Designing a minibinder against a Sel1 repeat family protein from Cyanophyceae

Target, a Sel1 repeat family sequence from Cyanophyceae: MSEARFPGYLEYQQQDFEAAWPKVIRAAEAGNAEAQCMVGTLYQLGLGAKIDSDKAIEWYERSSAQGYSVATNNLAGMLAIRGEHERSRQLYRLSRQQGFEHSPTISG

Starting minibinder: MDFLDKYLDFLKELEKSLKDKGVTANGEIFFLKDFAFALNIVDGKVDVEVIRRGKKSYDDLSDDDKKLLEDVQKIIQEAAEKFLEEWEKENQ

Every structure and binding outcome here came from prediction, and none was measured.

1. The I29F mutant was predicted to bind far more strongly than the starting design, which had not docked convincingly. F29, on the binder's second strand, lay against target Q44 and L45. The larger, flat ring probably supplied a nonpolar anchor that isoleucine could not. This mutant became the parent sequence.

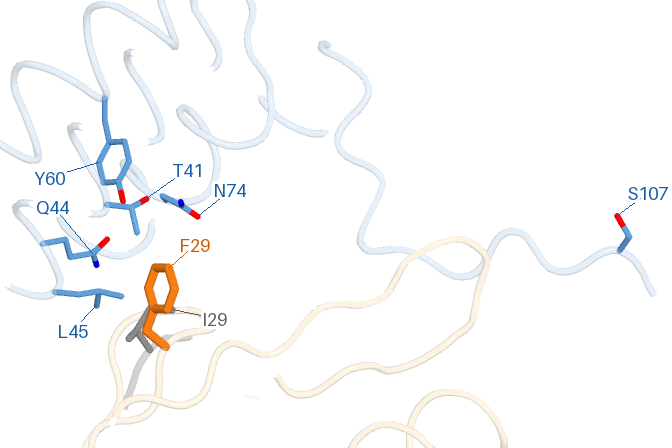
Binder I29F with target T41, Q44, L45 and Y60, showing the old side chain in gray, the new one in orange and target residues in blue. These views use one predicted model apiece and draw its polar contacts as dashes; the discussion ignores those that don't recur across predictions.

2. L4V with E28A produced weaker predicted binding. In the binder's first helix, L4 had rested on target Y92 and R93, whereas V4 met R89 in a shifted pose. Binder loop residue E28 had hydrogen-bonded to target N73 and H102, and alanine kept no lasting contact. Losing those bonds was a plausible cause, although the substitutions were not separated. The parent sequence was kept.

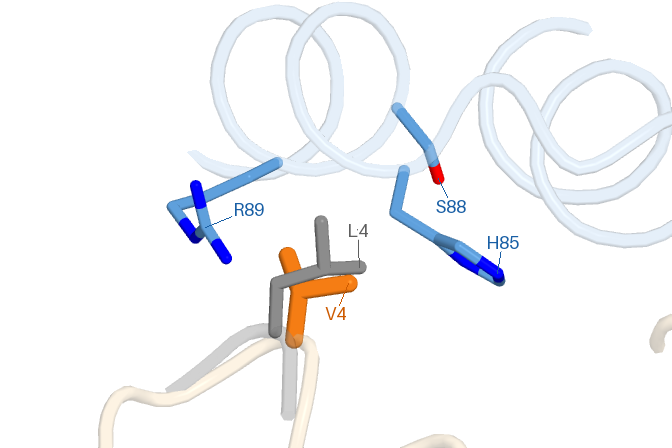
Binder L4V near target H85, S88 and R89, with the old binder laid onto the new pose.

3. For I51H, the computed verdict was worse binding. I51, on the binder's fourth strand, had sat against target F17 and L47. Histidine kept both and added a hydrogen bond to target Q15, but binder R52 lost its backbone bond to Q15. Contacts gained elsewhere did not compensate, suggesting that this greasy patch preferred a nonpolar partner. I51 stayed.

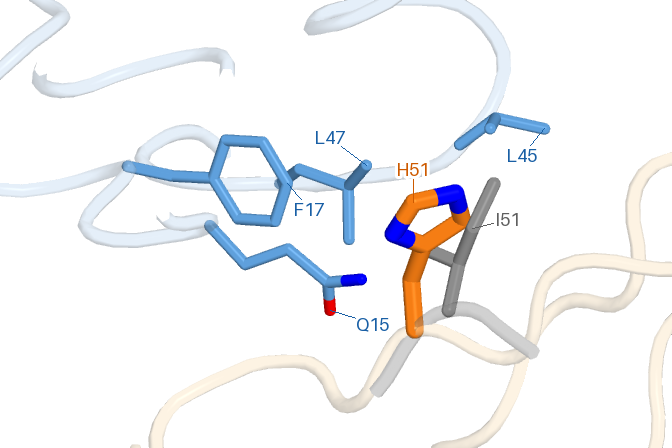
Binder I51H among target Q15, F17, L45 and L47.

4. F31M and N40Q together were expected to raise affinity. Binder position 31 leaned on target L45 before and after. On the binder's third strand, N40 had only grazed target H102, while Q40 settled against T105. Glutamine's extra reach or methionine's flexibility may have improved the fit, and both entered the parent sequence.

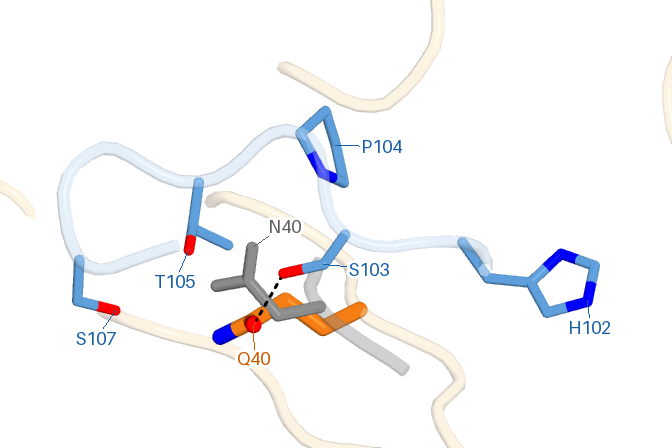
Binder N40Q beside target H102, S103, P104 and T105.

5. Grafting E28I and V42F onto the parent sequence loosened its predicted grip. Binder E28 had hydrogen-bonded to target N73 and touched P104, whereas I28 lay against N74. Binder V42 had skimmed target E101 and S103, and F42 made fuller contact with E101 and H102. Binder N26 also left target I81. The new packing may have been a poor trade for the hydrogen bond, and neither substitution was kept.

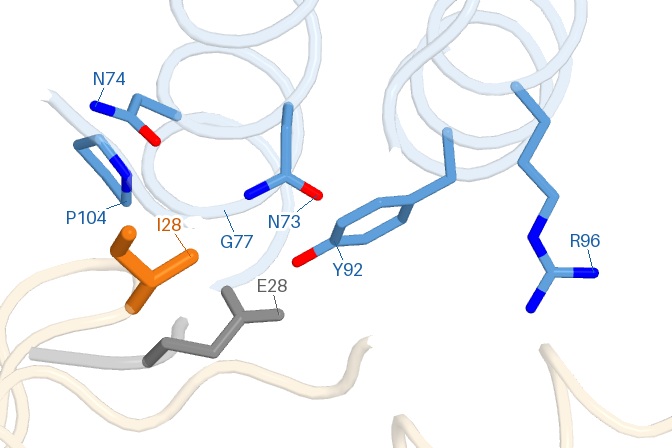
Binder E28I with target N73, N74, Y92 and P104.

6. The mutant carrying M31W, Q40T and I41H lost predicted binding strength and was set aside. Binder W31 kept target L45 and also reached target I51, but binder T40 gave up target T105 for a faint touch on H102. Binder I41 had shared a backbone-to-backbone hydrogen bond with target H102; H41 instead bonded to the backbone of target E101 and rested on H102 and S103. The binder's own I51 lost target I106. Rearrangement along this target loop may have outweighed the added contacts.

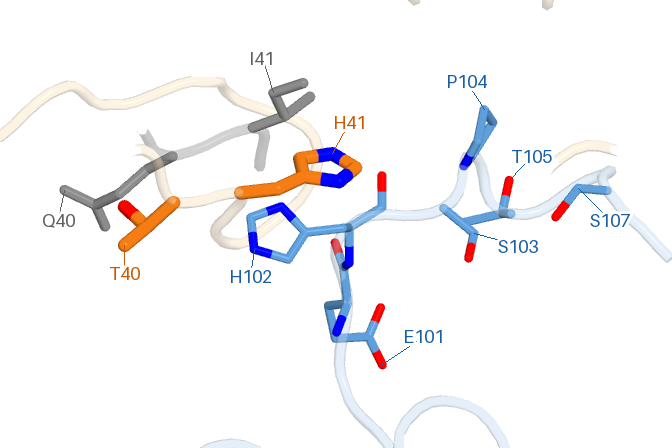
Binder I41H and Q40T alongside target E101, H102, S103 and T105.

7. L4V with L8M produced tighter modelled binding. Binder V4 retained target Y92 and R93, binder M8 retained Y92, and both added R89. The pair probably fitted better against the tyrosine ring and the nonpolar arginine stems on this target helix. Since valine was acceptable here, E28A became the likelier culprit in mutant 2. V4 and M8 were carried forward.

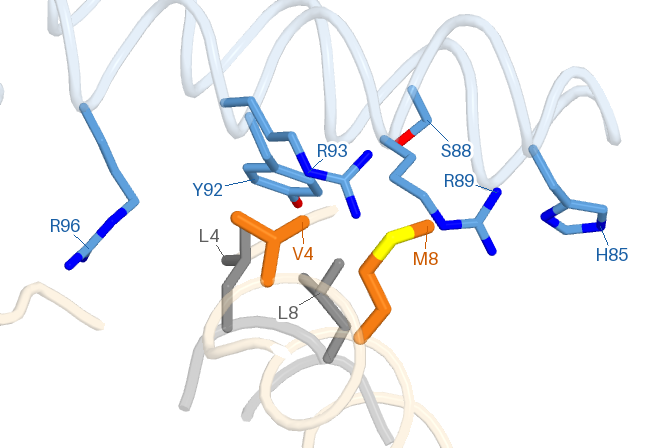
Binder L4V and L8M facing target R89, Y92 and R93.

8. With F3E and Q40Y, predicted binding held about steady. Binder F3 had lain against target R96, and E3 formed a salt bridge with it instead. Binder Q40 by now had no persistent partner, while Y40 reached target P104. Binder E28 gained packing with target N73 and N74, and binder I41 a backbone bond with target H102. The contacts did not explain why these additions brought no gain, and the parent sequence stood.

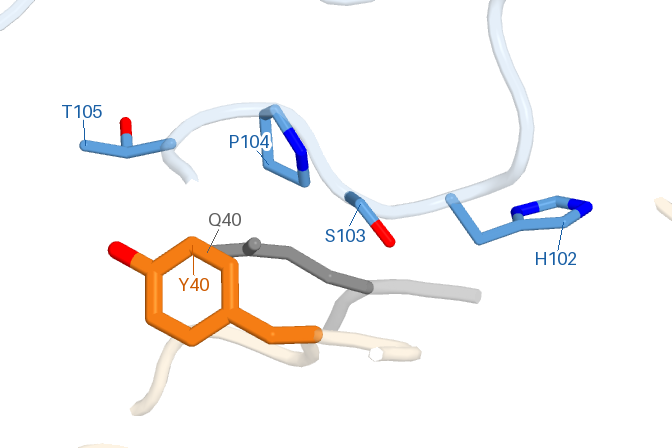
Binder Q40Y next to target H102, S103, P104 and T105.

9. E49M and R53Y were expected to lower affinity sharply. Binder E49 had only brushed target Q15, and M49 found no regular partner. In a binder loop, R53 had touched target L47 and hydrogen-bonded to the backbone of L45; tyrosine kept only the L47 contact. Arginine's long reach to a backbone carbonyl was probably the greater loss, though both substitutions removed a charge. Neither was adopted.

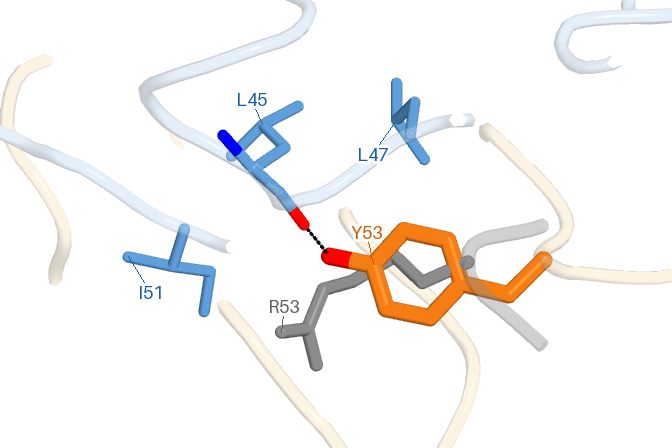
Binder R53Y with target L45, L47 and I51.

10. Adding Q40L and D43L greatly loosened the modelled grip, leaving no reliable docking. Neither binder Q40 nor D43 had been in consistent contact with the target, so lost contacts could not explain it. Replacing two polar residues with leucines may have disturbed the binder's own strand and loop. The parent sequence was retained.

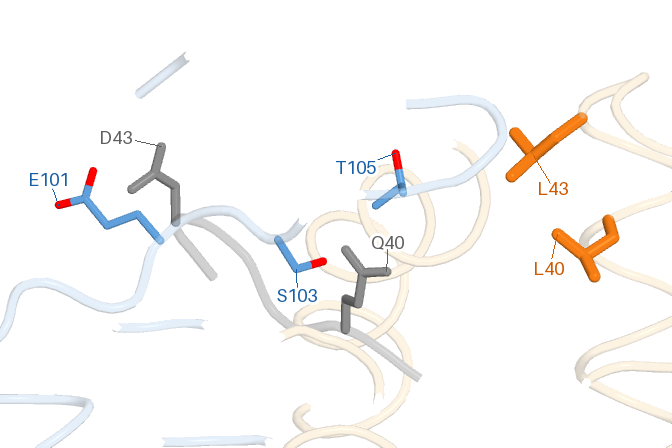
Binder D43L and Q40L near target E101, S103 and T105, with the mutant laid onto the earlier design's pose.

11. The mutant combining F3Y, D43N and V50L gained predicted strength over the parent sequence. Binder Y3 kept an aromatic ring against target R96, and binder L50 kept the backbone hydrogen bond to target Q15. Binder N43 came lightly against target E101, H102, S103 and T105, where D43 had held no contact. Removing a negative charge near target E101 might have helped, but no substitution could be credited alone. All three were carried forward.

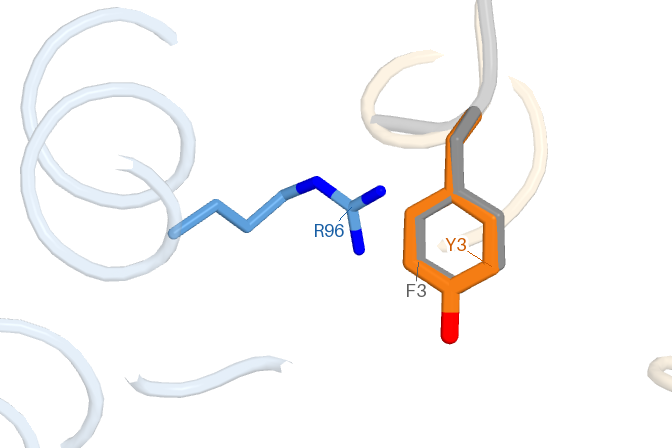
Binder F3Y beside target R96.

12. M8E with A25I gave weaker predicted binding. Binder M8 had spanned target R89 and Y92; glutamate kept R89 and formed a salt bridge with it, but lost Y92. Binder position 25 stayed in marginal contact with target I81. Nonpolar coverage of the tyrosine seemed to be worth more than an extra charge pair, and both substitutions were dropped.

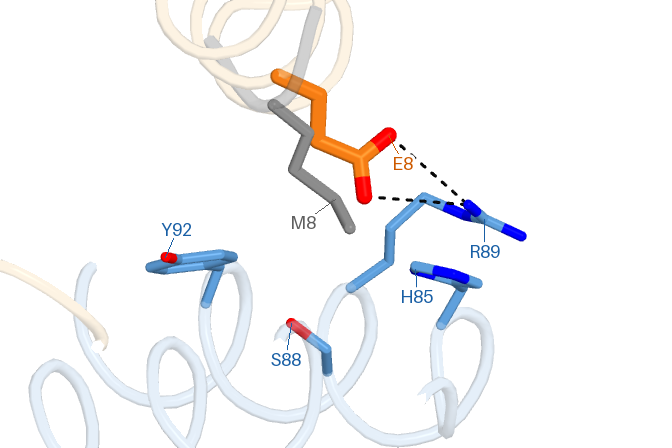
Binder M8E with target H85, S88, R89 and Y92.

13. The computed verdict on V4L and Y7F was much worse binding. Binder V4 had contacted target R89, Y92 and R93, whereas leucine held only Y92, and binder D5 lost its salt bridge to target R93. Binder F7 kept target Y92 and added H102. The longer leucine may have unsettled the fit between the helices, although loss of the Y7 hydroxyl could also have mattered. The parent sequence stayed.

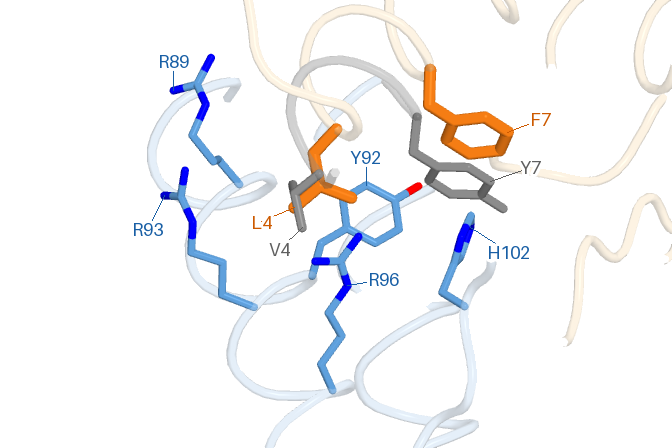
Binder V4L and Y7F with target R89, Y92, R93 and H102.

14. Y3K and L11I were expected to reduce affinity. Binder K3 lost the contact Y3 had made with target R96, and binder I11 lost L11's slight touch on target Y92. The pose shifted, with binder A36 meeting target L45 and binder N26 leaving target I81. Lysine was plausibly repelled by an arginine that had accepted aromatic rings and glutamate. Neither substitution was kept.

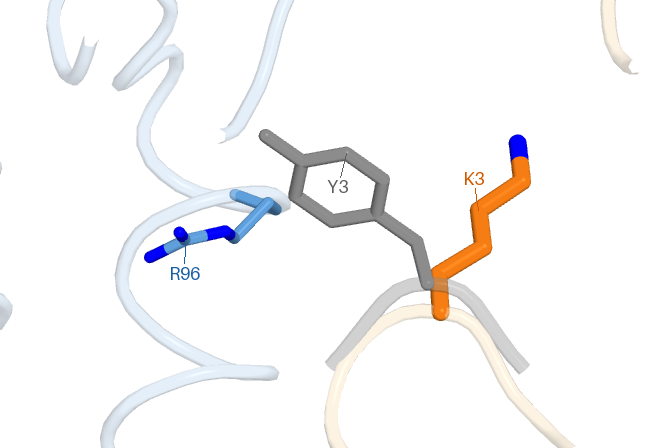
Binder Y3K near target R96.

15. Introducing E28S and R52E loosened the predicted grip severely. Binder E28 had been hydrogen-bonding to target N73 and Y92, while the shorter serine scarcely reached N73. Binder position 52 kept its backbone bond to target Q15. This again pointed to a need for glutamate at binder position 28, though the charge reversal may have contributed. The mutant was discarded.

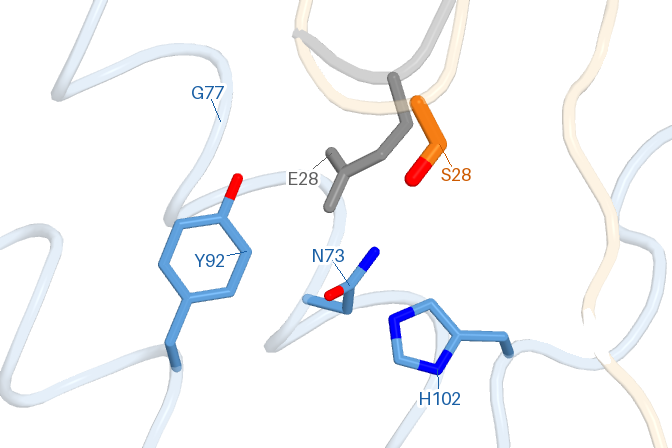
Binder E28S among target N73, G77, Y92 and H102.

16. The G27D and A36E mutant was predicted to interact far more weakly than the parent sequence, and no longer settled into a dependable position. Binder G27 had lain just within reach of target G77 and I81, and binder A36 of target L45. Larger, charged side chains probably suited these largely nonpolar surroundings poorly, and the binder loop may have needed glycine's flexibility. Neither was carried forward.

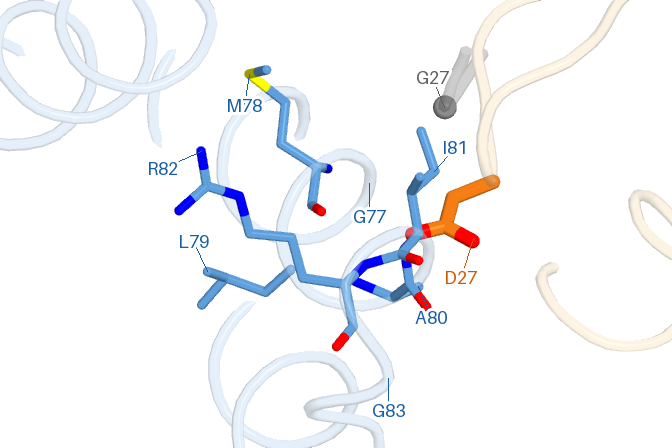
Binder G27D near target G77, M78 and I81, with the mutant laid onto the earlier design's pose.

The best design overall was mutant 11, which carried F3Y, L4V, L8M, I29F, F31M, N40Q, D43N and V50L. It was predicted to bind far better than the start, with a confidently modelled interface.

Final sequence: MDYVDKYMDFLKELEKSLKDKGVTANGEFFMLKDFAFALQIVNGKVDVELIRRGKKSYDDLSDDDKKLLEDVQKIIQEAAEKFLEEWEKENQ

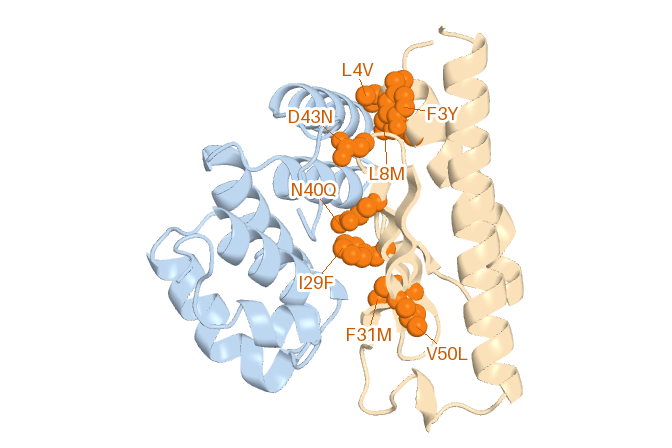
The whole final complex, with the target in pale blue, the binder in pale orange and side chains that differ from the start as orange spheres.

Against this target, the predictions favored an aromatic anchor at binder position 29, resting on target T41, Q44 and L45; I29F was the only gain traced to a single substitution. Around it, the best model had nonpolar binder M31 on target L45, binder I51 on target F17 and L47, and binder N26 hydrogen-bonded to target Q44. Long polar side chains were favored at binder E28, bonding to target N73 and Y92, and binder R53, bonding to the backbone of target L45. Binder positions 50 and 52 held target Q15 through their backbones.

Along the target helix bearing R89, Y92, R93 and R96, the predictions favored a binder helix with aromatic rings at 3 and 7, compact valine at 4 and methionine at 8, with binder D2 and D5 supplying salt bridges. They disfavored histidine at binder position 51. With less certainty, because the substitutions came in combinations, they also disfavored replacing binder E28 or R53, lysine at 3, acidic residues at 8, 27 or 36, and paired leucines at 40 and 43.